# Side-chain replacements in a minibinder against 4-hydroxybenzoyl-CoA thioesterase

The target is a bacterial 4-hydroxybenzoyl-CoA thioesterase.

Target sequence: MTVLTLAETSPARPRFAKQMRVPFSACDPAGIVFFAQYYVMFQNLVDDWVTEGLGIAYGDLLGPRRVGLPTVRFETDFRAISTMGDLITLGLEVEQLGNKSLTLQLMVHGPNGVRVEARQVIVCTNLDTHRSMAFPTDLRDAIETFMATPTESA

Starting binder: MTKEEVKKQLLELLKKAGDEWYSTGEIKNLTLSPDPDAEPEDFDKDYDDSDYFSIMDVIQDFLNQ

Computed backbone of the complex, before any changes:
């Protein structure tokens, strides 16, 4: 088997990343991460990103500000399994920032390469009217600042 | 299509994926969307009430069953 590691400098891509160890609770009886648990991991990563990466109090958005960030699309490629006890890195990049929508590129990396890749579409939503809305200025500015920041943080 | 019909279809898709994962140990890919025919850029437009519901609600329901 030829080792093809032309991208040996991976992960060079994620601007925001969190490391975690795969817990028993994410696994099936064989100790393999159940596929739907990756969405929980990604949602936790996005929550952390808003709070820590963007510096925006997410509870304030949802509560008094009545701004929601519902997910309207996940496109996911499951490339390799993860097992209980694995040390994995969850990565996030902004693929596209629209007026009312946000497309994220999400990845799960293990030591030997990519485990999962996903594309998530979020629509900024007014929680009182239930209609889509433009991102609030502070949130939009924070996302734009994140996109303009040189790589290799977190 | 109503929100309830969309949620039911997404839940059935997740159940089918789970059956495939159980039998093979792997799913190659999966797309979850309340409007599978929409392009990603279509979500940047105005939506009716059905556009505010989150796929994560359905995923959590699936995981809790």
């Amino acid at each position: 088997m030829t080792v093809l590691t032309l991208a040996e400098t991976s992960p060079a891509r994620p601007r925001f990343a969190k490391q975690m160890r795969v817990p028993f609770s994410a696994c099936d009886p064989a100790g393999i991460v159940f596929f739907a648990q990756y969405y929980v991991m990604f949602q936790n990563l996005v929550d952390d990103w808003v709070t820590e990466g963007l510096g925006i109090a997410y509870g304030d958005l949802l509560g008094p500000r009545r701004v929601g960030l519902p997910t309207v699309r996940f496109e996911t490629d499951f490339r390799a399994i993860s097992t209980m006890g694995d040390l994995i890195t969850l990565g996030l990049e902004v693929e596209q920032l629209g007026n009312k929508s946000l497309t994220l590129q999400l990845m799960v990396h293990g030591p030997n390469g990519v485990r999962v890749e996903a594309r998530q579409v979020i629509v900024c939503t007014n929680l009182d009217t239930h209609r889509s809305m433009a991102f609030p200025t502070d949130l939009r500015d924070a996302i734009e600042t994140f996109m303009a920041t040189p790589t290799e943080s977190a | 299509m109503t929100k309830e019909e969309v949620k039911k279809q997404l839940l059935e898709l997740l159940k089918k994926a789970g059956d495939e994962w159980y039998s093979t140990g792997e799913i190659k890919n999966l797309t979850l969307s309340p409007d599978p025919d929409a392009e990603p850029e279509d979500f940047d437009k105005d939506y009716d009430d059905s556009d505010y519901f989150s796929i994560m609600d359905v995923i959590q329901d699936f995981l809790n069953q």

All structures and binding outcomes described here are computed predictions, not experimental measurements.

## The paired strands

Step 1. With p.Leu30Gly/p.Leu32Ile/p.Phe62Arg in place, predicted binding is far weaker than for the starting design, which remains the incumbent. Binder Leu30 and Leu32 originally form backbone hydrogen bonds with target Thr76 and Phe74 and pack against target Phe35 and Tyr39, while binder Phe62 rests on target Phe34, Phe35 and Ala36. The variant cannot be placed reliably. Removing one nonpolar side chain and charging another plausibly spoils this aromatic contact, but the effects are not separated.

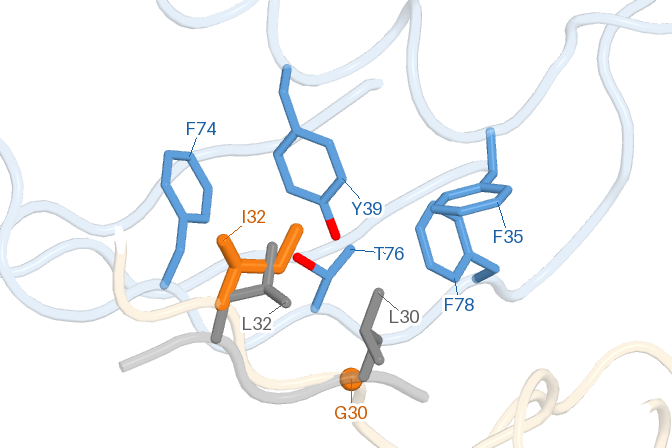
Binder p.Leu30Gly/p.Leu32Ile near target Phe35, Tyr39, Phe74 and Thr76, with old side chains gray, new ones orange and target residues blue. The close-ups each come from a single predicted structure, whose polar contacts are dashed; the text follows the consensus of the predictions, so the two can differ.

Step 2. The combination p.Asn29Phe/p.Leu30Trp/p.Tyr47Leu is predicted to be strongly unfavorable and is discarded. In the incumbent, Asn29 lies against target Asp77, Leu30 against target Phe35 and Tyr47 against target Val123. No dependable binding geometry emerges for the variant, perhaps because two large rings crowd the paired strands.

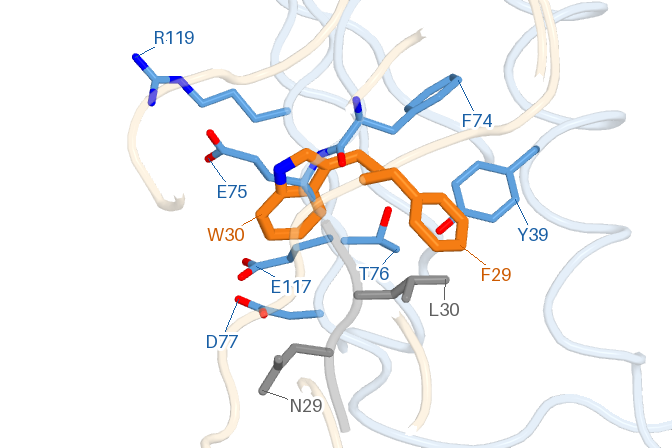
Binder p.Asn29Phe/p.Leu30Trp laid onto the earlier pose, near target Tyr39, Thr76 and Asp77.

Step 3. Against the target, p.Thr31Val is predicted to perform far worse than the incumbent and is not kept. Binder Thr31 only grazes target Arg73, Phe74 and Glu75, yet exchanging its hydroxyl for a methyl leaves the complex without a credible arrangement. The hydroxyl may suit these charged neighbors, but such light contacts do not explain the size of the loss.

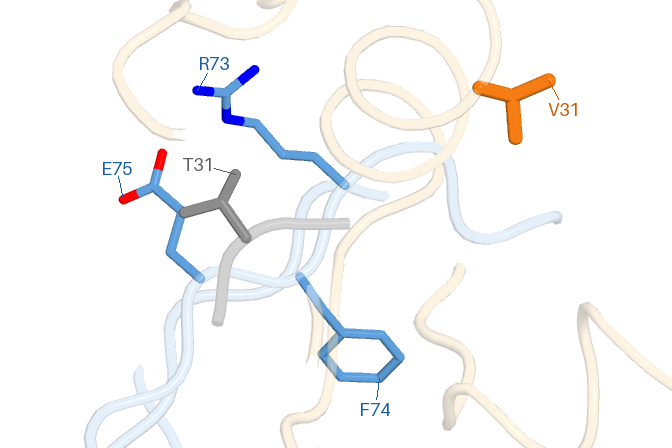
Binder p.Thr31Val laid onto the earlier pose, beside target Arg73, Phe74 and Glu75.

## The helices and flanking contacts

Step 4. Consider p.Ser54Ile. Predicted affinity is raised, and this variant becomes the incumbent. Ser54, in the binder's third helix, packs against target Pro70 and hydrogen-bonds to the backbone of target Thr71, whereas isoleucine makes no persistent target contact. Elsewhere, binder Trp21 trades target Ile32 for Phe78 and Ile81, and binder Glu26 reaches target Arg79. Binder Lys28 loses its backbone bond to target Phe78, and binder Asn29 its packing on target Asp77. The benefit appears indirect, possibly a reseating of the binder.

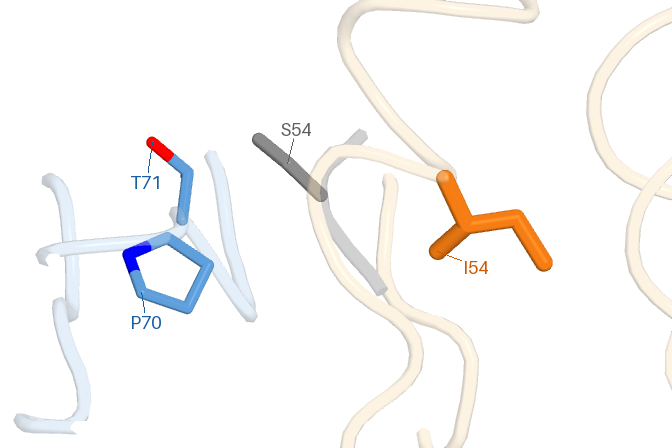
Binder p.Ser54Ile near target Pro70 and Thr71.

Step 5. With p.Leu14Arg/p.Glu26Lys/p.Leu32Trp, the binder is expected to hold the target far less firmly, and the incumbent stands. Arginine gives up the contact of first-helix Leu14 with target Phe35. Lysine, in the loop before the binder's strand, only brushes target Arg79, whose charge should suit the original glutamate better. Trp32 keeps the backbone bond and adds packing on target Phe74, but binder Trp21 and Tyr22 leave target Phe34. Any of the three replacements could contribute.

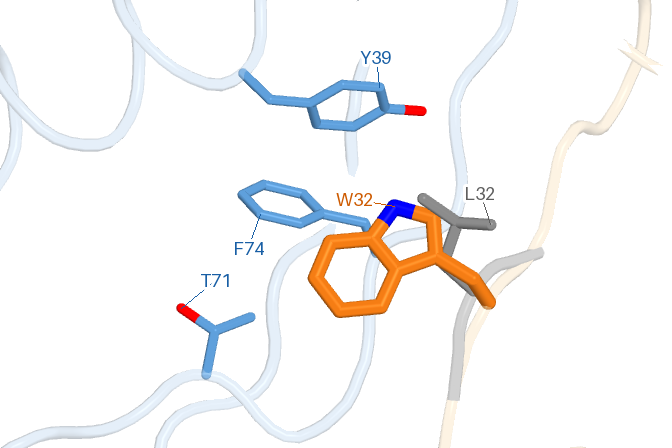
Binder p.Leu32Trp near target Tyr39, Thr71 and Phe74.

Step 6. Under p.Asp37Tyr/p.Phe43Thr/p.Ser50His, predicted binding is much worse, and the set is dropped. Binder loop residues Asp37 and Ser50 have only marginal contact with target Arg73 and His130, whereas Phe43, in the second helix, covers target Val72, Arg73, Val121 and Val123. The variant's position is unresolved. Leaving this valine-rich surface to a small, polar threonine is a likely cause, though untested alone.

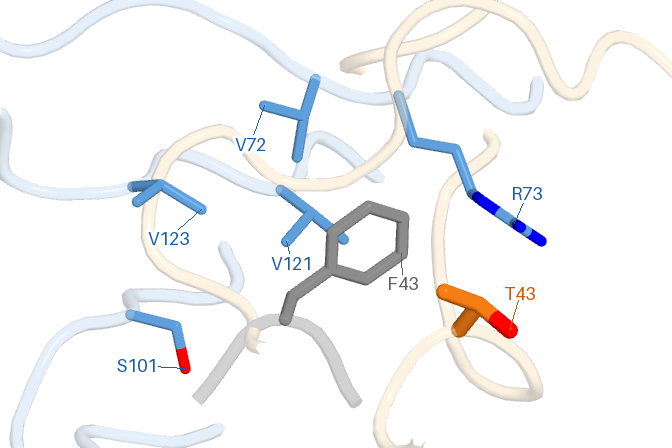
Binder p.Phe43Thr laid onto the earlier pose, near target Val72, Arg73, Val121 and Val123.

## The loops and the strand ends

Step 7. With p.Tyr52Gln in place, predicted binding is about the same as for the incumbent, which is retained. Tyr52, just before the binder's third helix, contacts target Pro70, Thr125 and Leu127. Glutamine keeps the first two, suggesting that the ring is dispensable in this background.

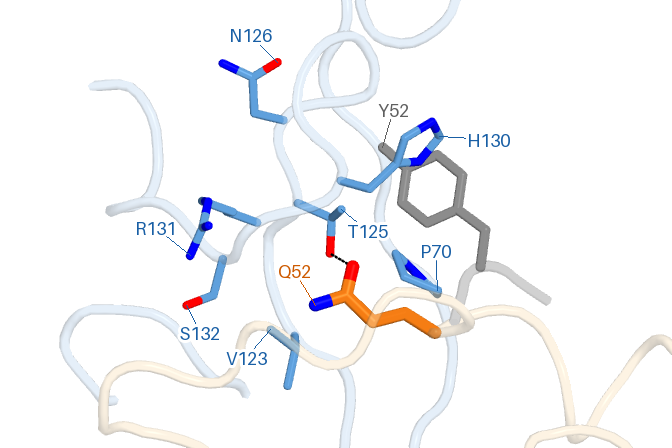
Binder p.Tyr52Gln near target Pro70, Val123 and Thr125.

Step 8. The replacement p.Ile27Val has essentially no predicted effect and is not adopted at this step. At the start of the binder's strand, valine preserves both the packing and the backbone bond with target Phe78 but no longer reaches target Phe35. Binder Asp35 also loses a backbone hydrogen bond to target Arg73. A shorter branched side chain seems sufficient here.

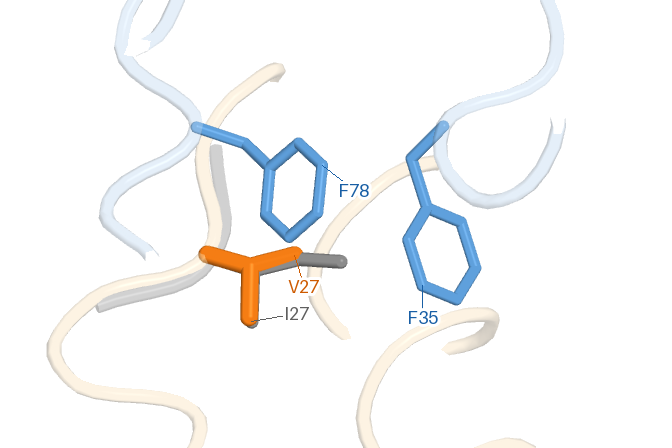
Binder p.Ile27Val beside target Phe35 and Phe78.

Step 9. Against the target, p.Ile27Gly/p.Lys45Asp/p.Tyr52Phe is predicted to perform worse than the incumbent and is set aside. Gly27 keeps the backbone bond to target Phe78 but loses all packing, and binder Asn29 loses its bonds to target Thr76 and Asp77. In the loop, Asp45 gains a backbone hydrogen bond to target Ser132, and Phe52 exchanges target Leu127 for Val72, Val123 and Ser132. A loosened strand may outweigh these gains.

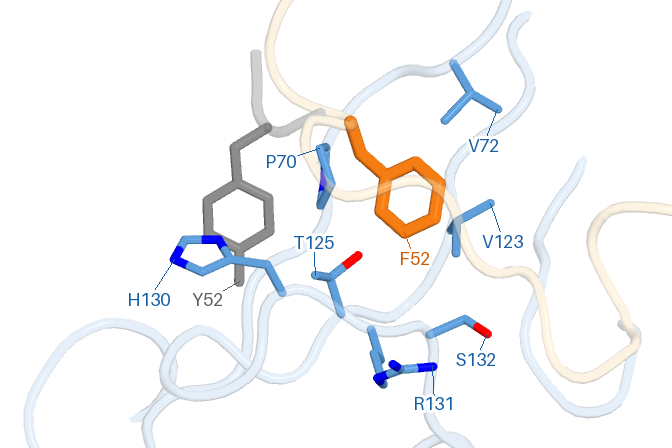
Binder p.Tyr52Phe near target Pro70, Val72, Val123, Thr125 and Ser132.

Step 10. Consider p.Gly25Tyr/p.Glu26Leu/p.Phe62Met. Predicted affinity is sharply lowered, leaving the incumbent unchanged. Beforehand, binder Gly25 skims target Phe78 and Ile81, Glu26 meets target Arg79, and Phe62 covers target Phe34, Phe35 and Ala36. The variant has no reliable placement. A constrained loop, a lost charge or a missing aromatic ring could each be responsible.

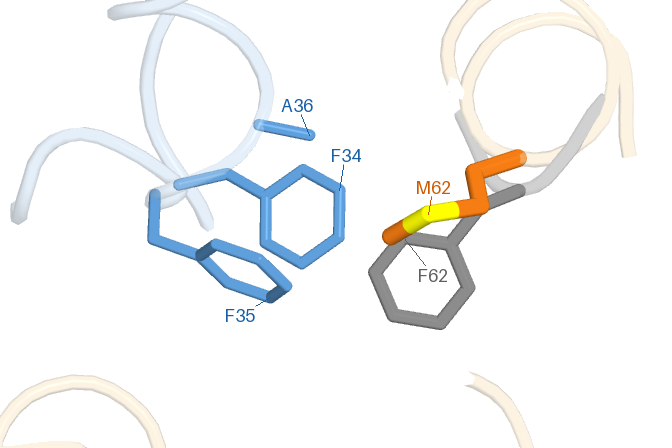
Binder p.Phe62Met beside target Phe34, Phe35 and Ala36.

Step 11. With p.Ile27Val/p.Asn29Gly/p.Pro34Val, the binder is expected to hold the target more firmly, and all three replacements join Ile54 in the new incumbent. Val27 stays on target Phe78, and Gly29 keeps the backbone bonds to target Thr76 and Asp77. Val34, just past the strand, still packs on target Val72 and adds a backbone bond to it, plausibly because valine has the amide hydrogen that proline lacks. Binder Ser33 releases target Val72 and Arg73, and binder Leu30 leaves target Phe78, while binder Pro40 gains packing on target Arg73 and binder Asp48 bonds to target Ser132. Since p.Ile27Val alone is neutral, the gain probably involves one or both of the others.

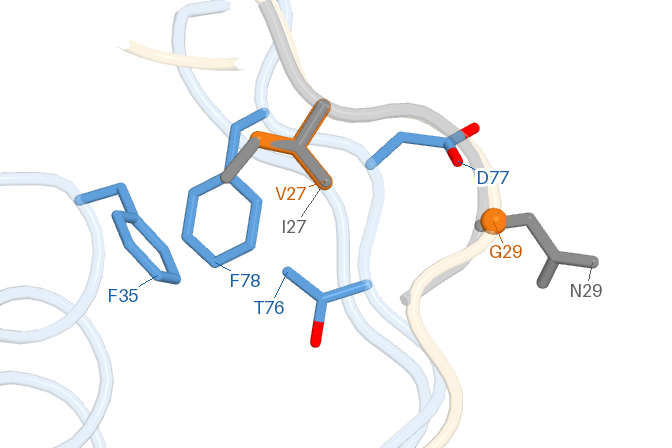
Binder p.Ile27Val/p.Asn29Gly near target Phe35, Thr76, Asp77 and Phe78.

## The strand center and its surroundings

Step 12. Under p.Leu32Phe, predicted binding is far worse, so leucine stays. Phenylalanine retains the packing on target Tyr39 and the backbone bond to target Phe74, and adds packing on the latter. However, binder Asp48 loses its hydrogen bonds to target Ser132, which instead meets the backbone of binder Tyr47. As with tryptophan in step 5, the extra bulk may shift the binder, although the contacts only partly account for so large a loss.

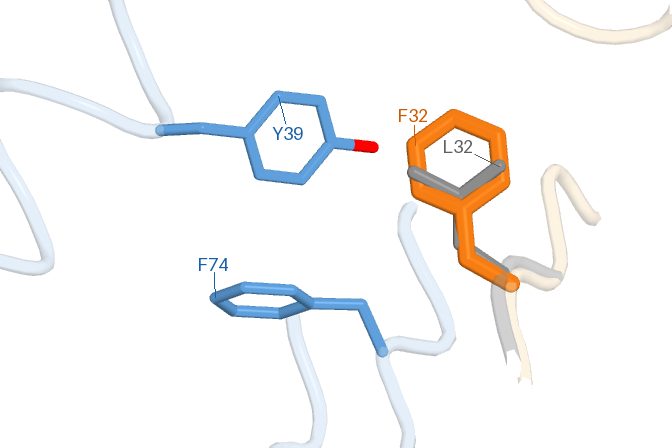
Binder p.Leu32Phe beside target Tyr39 and Phe74.

Step 13. The combination p.Thr31Val/p.Ser50Glu/p.Tyr52Gln is predicted to be highly unfavorable and is rejected. In the incumbent, Thr31 lightly touches the target strand, Ser50 has no lasting contact, and Tyr52 now spans target Pro70, Val72, Val123, Thr125 and Ser132. The variant yields no trustworthy complex. Step 3 makes p.Thr31Val the leading suspect, though the broader contact of Tyr52 may also matter.

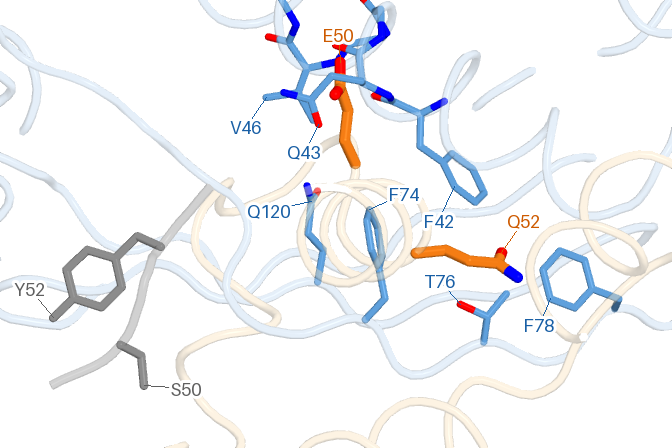
Binder p.Ser50Glu/p.Tyr52Gln laid onto the earlier pose, with target Gln43, Asp47, Phe74 and Phe78.

Step 14. Against the target, p.Gly25Tyr/p.Leu32Ser/p.Tyr47Gln is predicted to perform much worse than the incumbent and is not carried forward. Binder Gly25 and Tyr47 lie at the fringe, near target Phe78 to Ile81 and Ser132 respectively, while Leu32 packs on target Tyr39. How the variant sits is uncertain. Serine would remove that nonpolar packing, but p.Gly25Tyr, shared with step 10, is also a candidate.

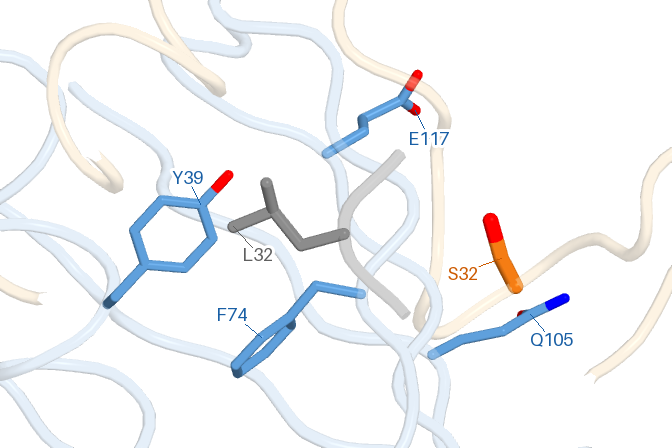
Binder p.Leu32Ser laid onto the earlier pose, near target Tyr39 and Phe74.

## The helical contact surfaces

Step 15. Consider p.Glu26Asp/p.Phe53Tyr/p.Leu63Asp. Predicted affinity is lowered, and the incumbent is kept. The shorter Asp26 scarcely reaches target Arg79. In the binder's third helix, Tyr53 keeps target Pro70 but loses Thr125 and Leu127, and Asp63 gains a hydrogen bond to target Gln37 while giving up packing on Phe34 and Ala36. Binder Tyr47 also takes over from Asp48 at target Ser132. The new polar contacts seem not to repay the lost packing.

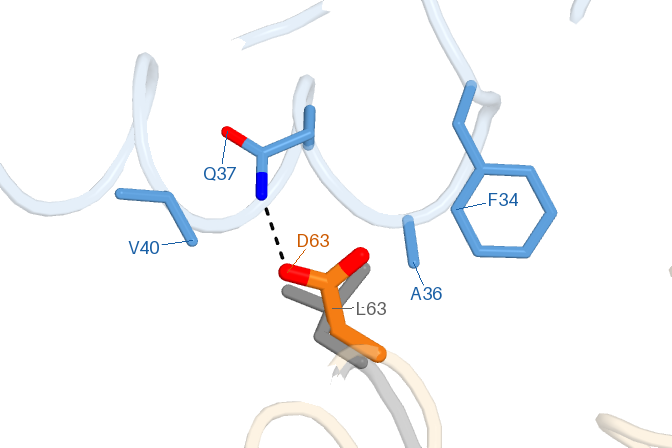
Binder p.Leu63Asp near target Phe34, Ala36, Gln37 and Val40.

Step 16. With p.Ala17Val/p.Pro40Asn/p.Phe53Tyr, the binder is expected to hold the target less firmly, and the incumbent remains. First-helix Val17 packs on target Phe35 as alanine does. Second-helix Asn40 swaps packing on target Arg73 for a hydrogen bond and touches target Val121. Tyr53 again loses target Thr125, and binder Asp48 again loses target Ser132. The recurrence suggests that the added hydroxyl fits poorly, although it is never tested alone.

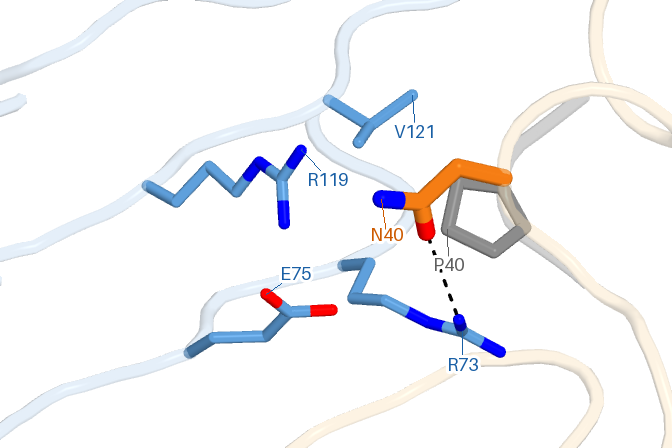
Binder p.Pro40Asn near target Arg73, Glu75, Arg119 and Val121.

## The resulting interface

The best design is p.Ile27Val/p.Asn29Gly/p.Pro34Val/p.Ser54Ile, which has a confidently modelled interface and is predicted to bind better than the starting design.

Final binder: MTKEEVKKQLLELLKKAGDEWYSTGEVKGLTLSVDPDAEPEDFDKDYDDSDYFIIMDVIQDFLNQ

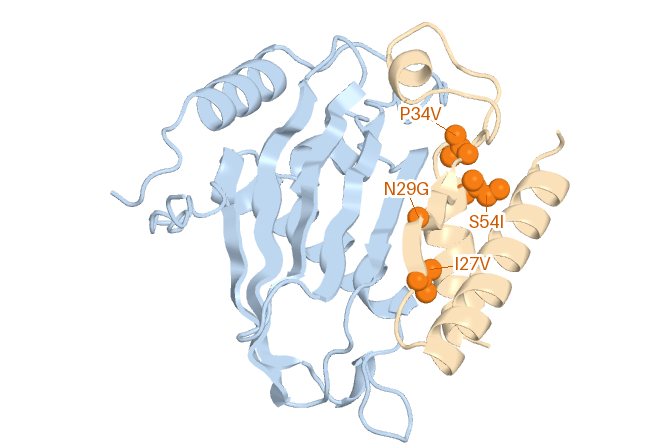
The whole final complex, with the target pale blue, the binder pale orange and side chains that differ from the start as orange spheres.

The predictions favor a binder strand paired along target Val72 to Phe78, through the backbones of binder Val27, Gly29, Leu30, Leu32 and Val34. They favor threonine at binder position 31, leucine at 32, and a branched nonpolar side chain at 27, where valine suffices. Isoleucine is preferred to serine at binder position 54, apparently for indirect reasons.

Around the strand, the favored design covers target Phe34, Phe35 and Ala36 with nonpolar binder residues Leu14, Ala17, Trp21, Phe62 and Leu63. Binder Phe43, Tyr52 and Phe53 cover the surface formed by target Pro70, Val72, Val121, Val123, Thr125 and Leu127. Acidic side chains supply polar anchors: binder Glu26 lies against target Arg79, Asp44 bonds to target Asn99 through Ser101, Asp46 pairs with target Lys100, and Asp48 engages target Arg131 and Ser132.

The clearest replacements to avoid are valine at binder position 31 and phenylalanine at 32, each predicted to be very costly alone. On evidence from combinations only, the predictions also disfavor tyrosine at binder positions 25 and 53, and polar or charged side chains in place of binder Leu14, Leu32, Phe43, Phe62 or Leu63.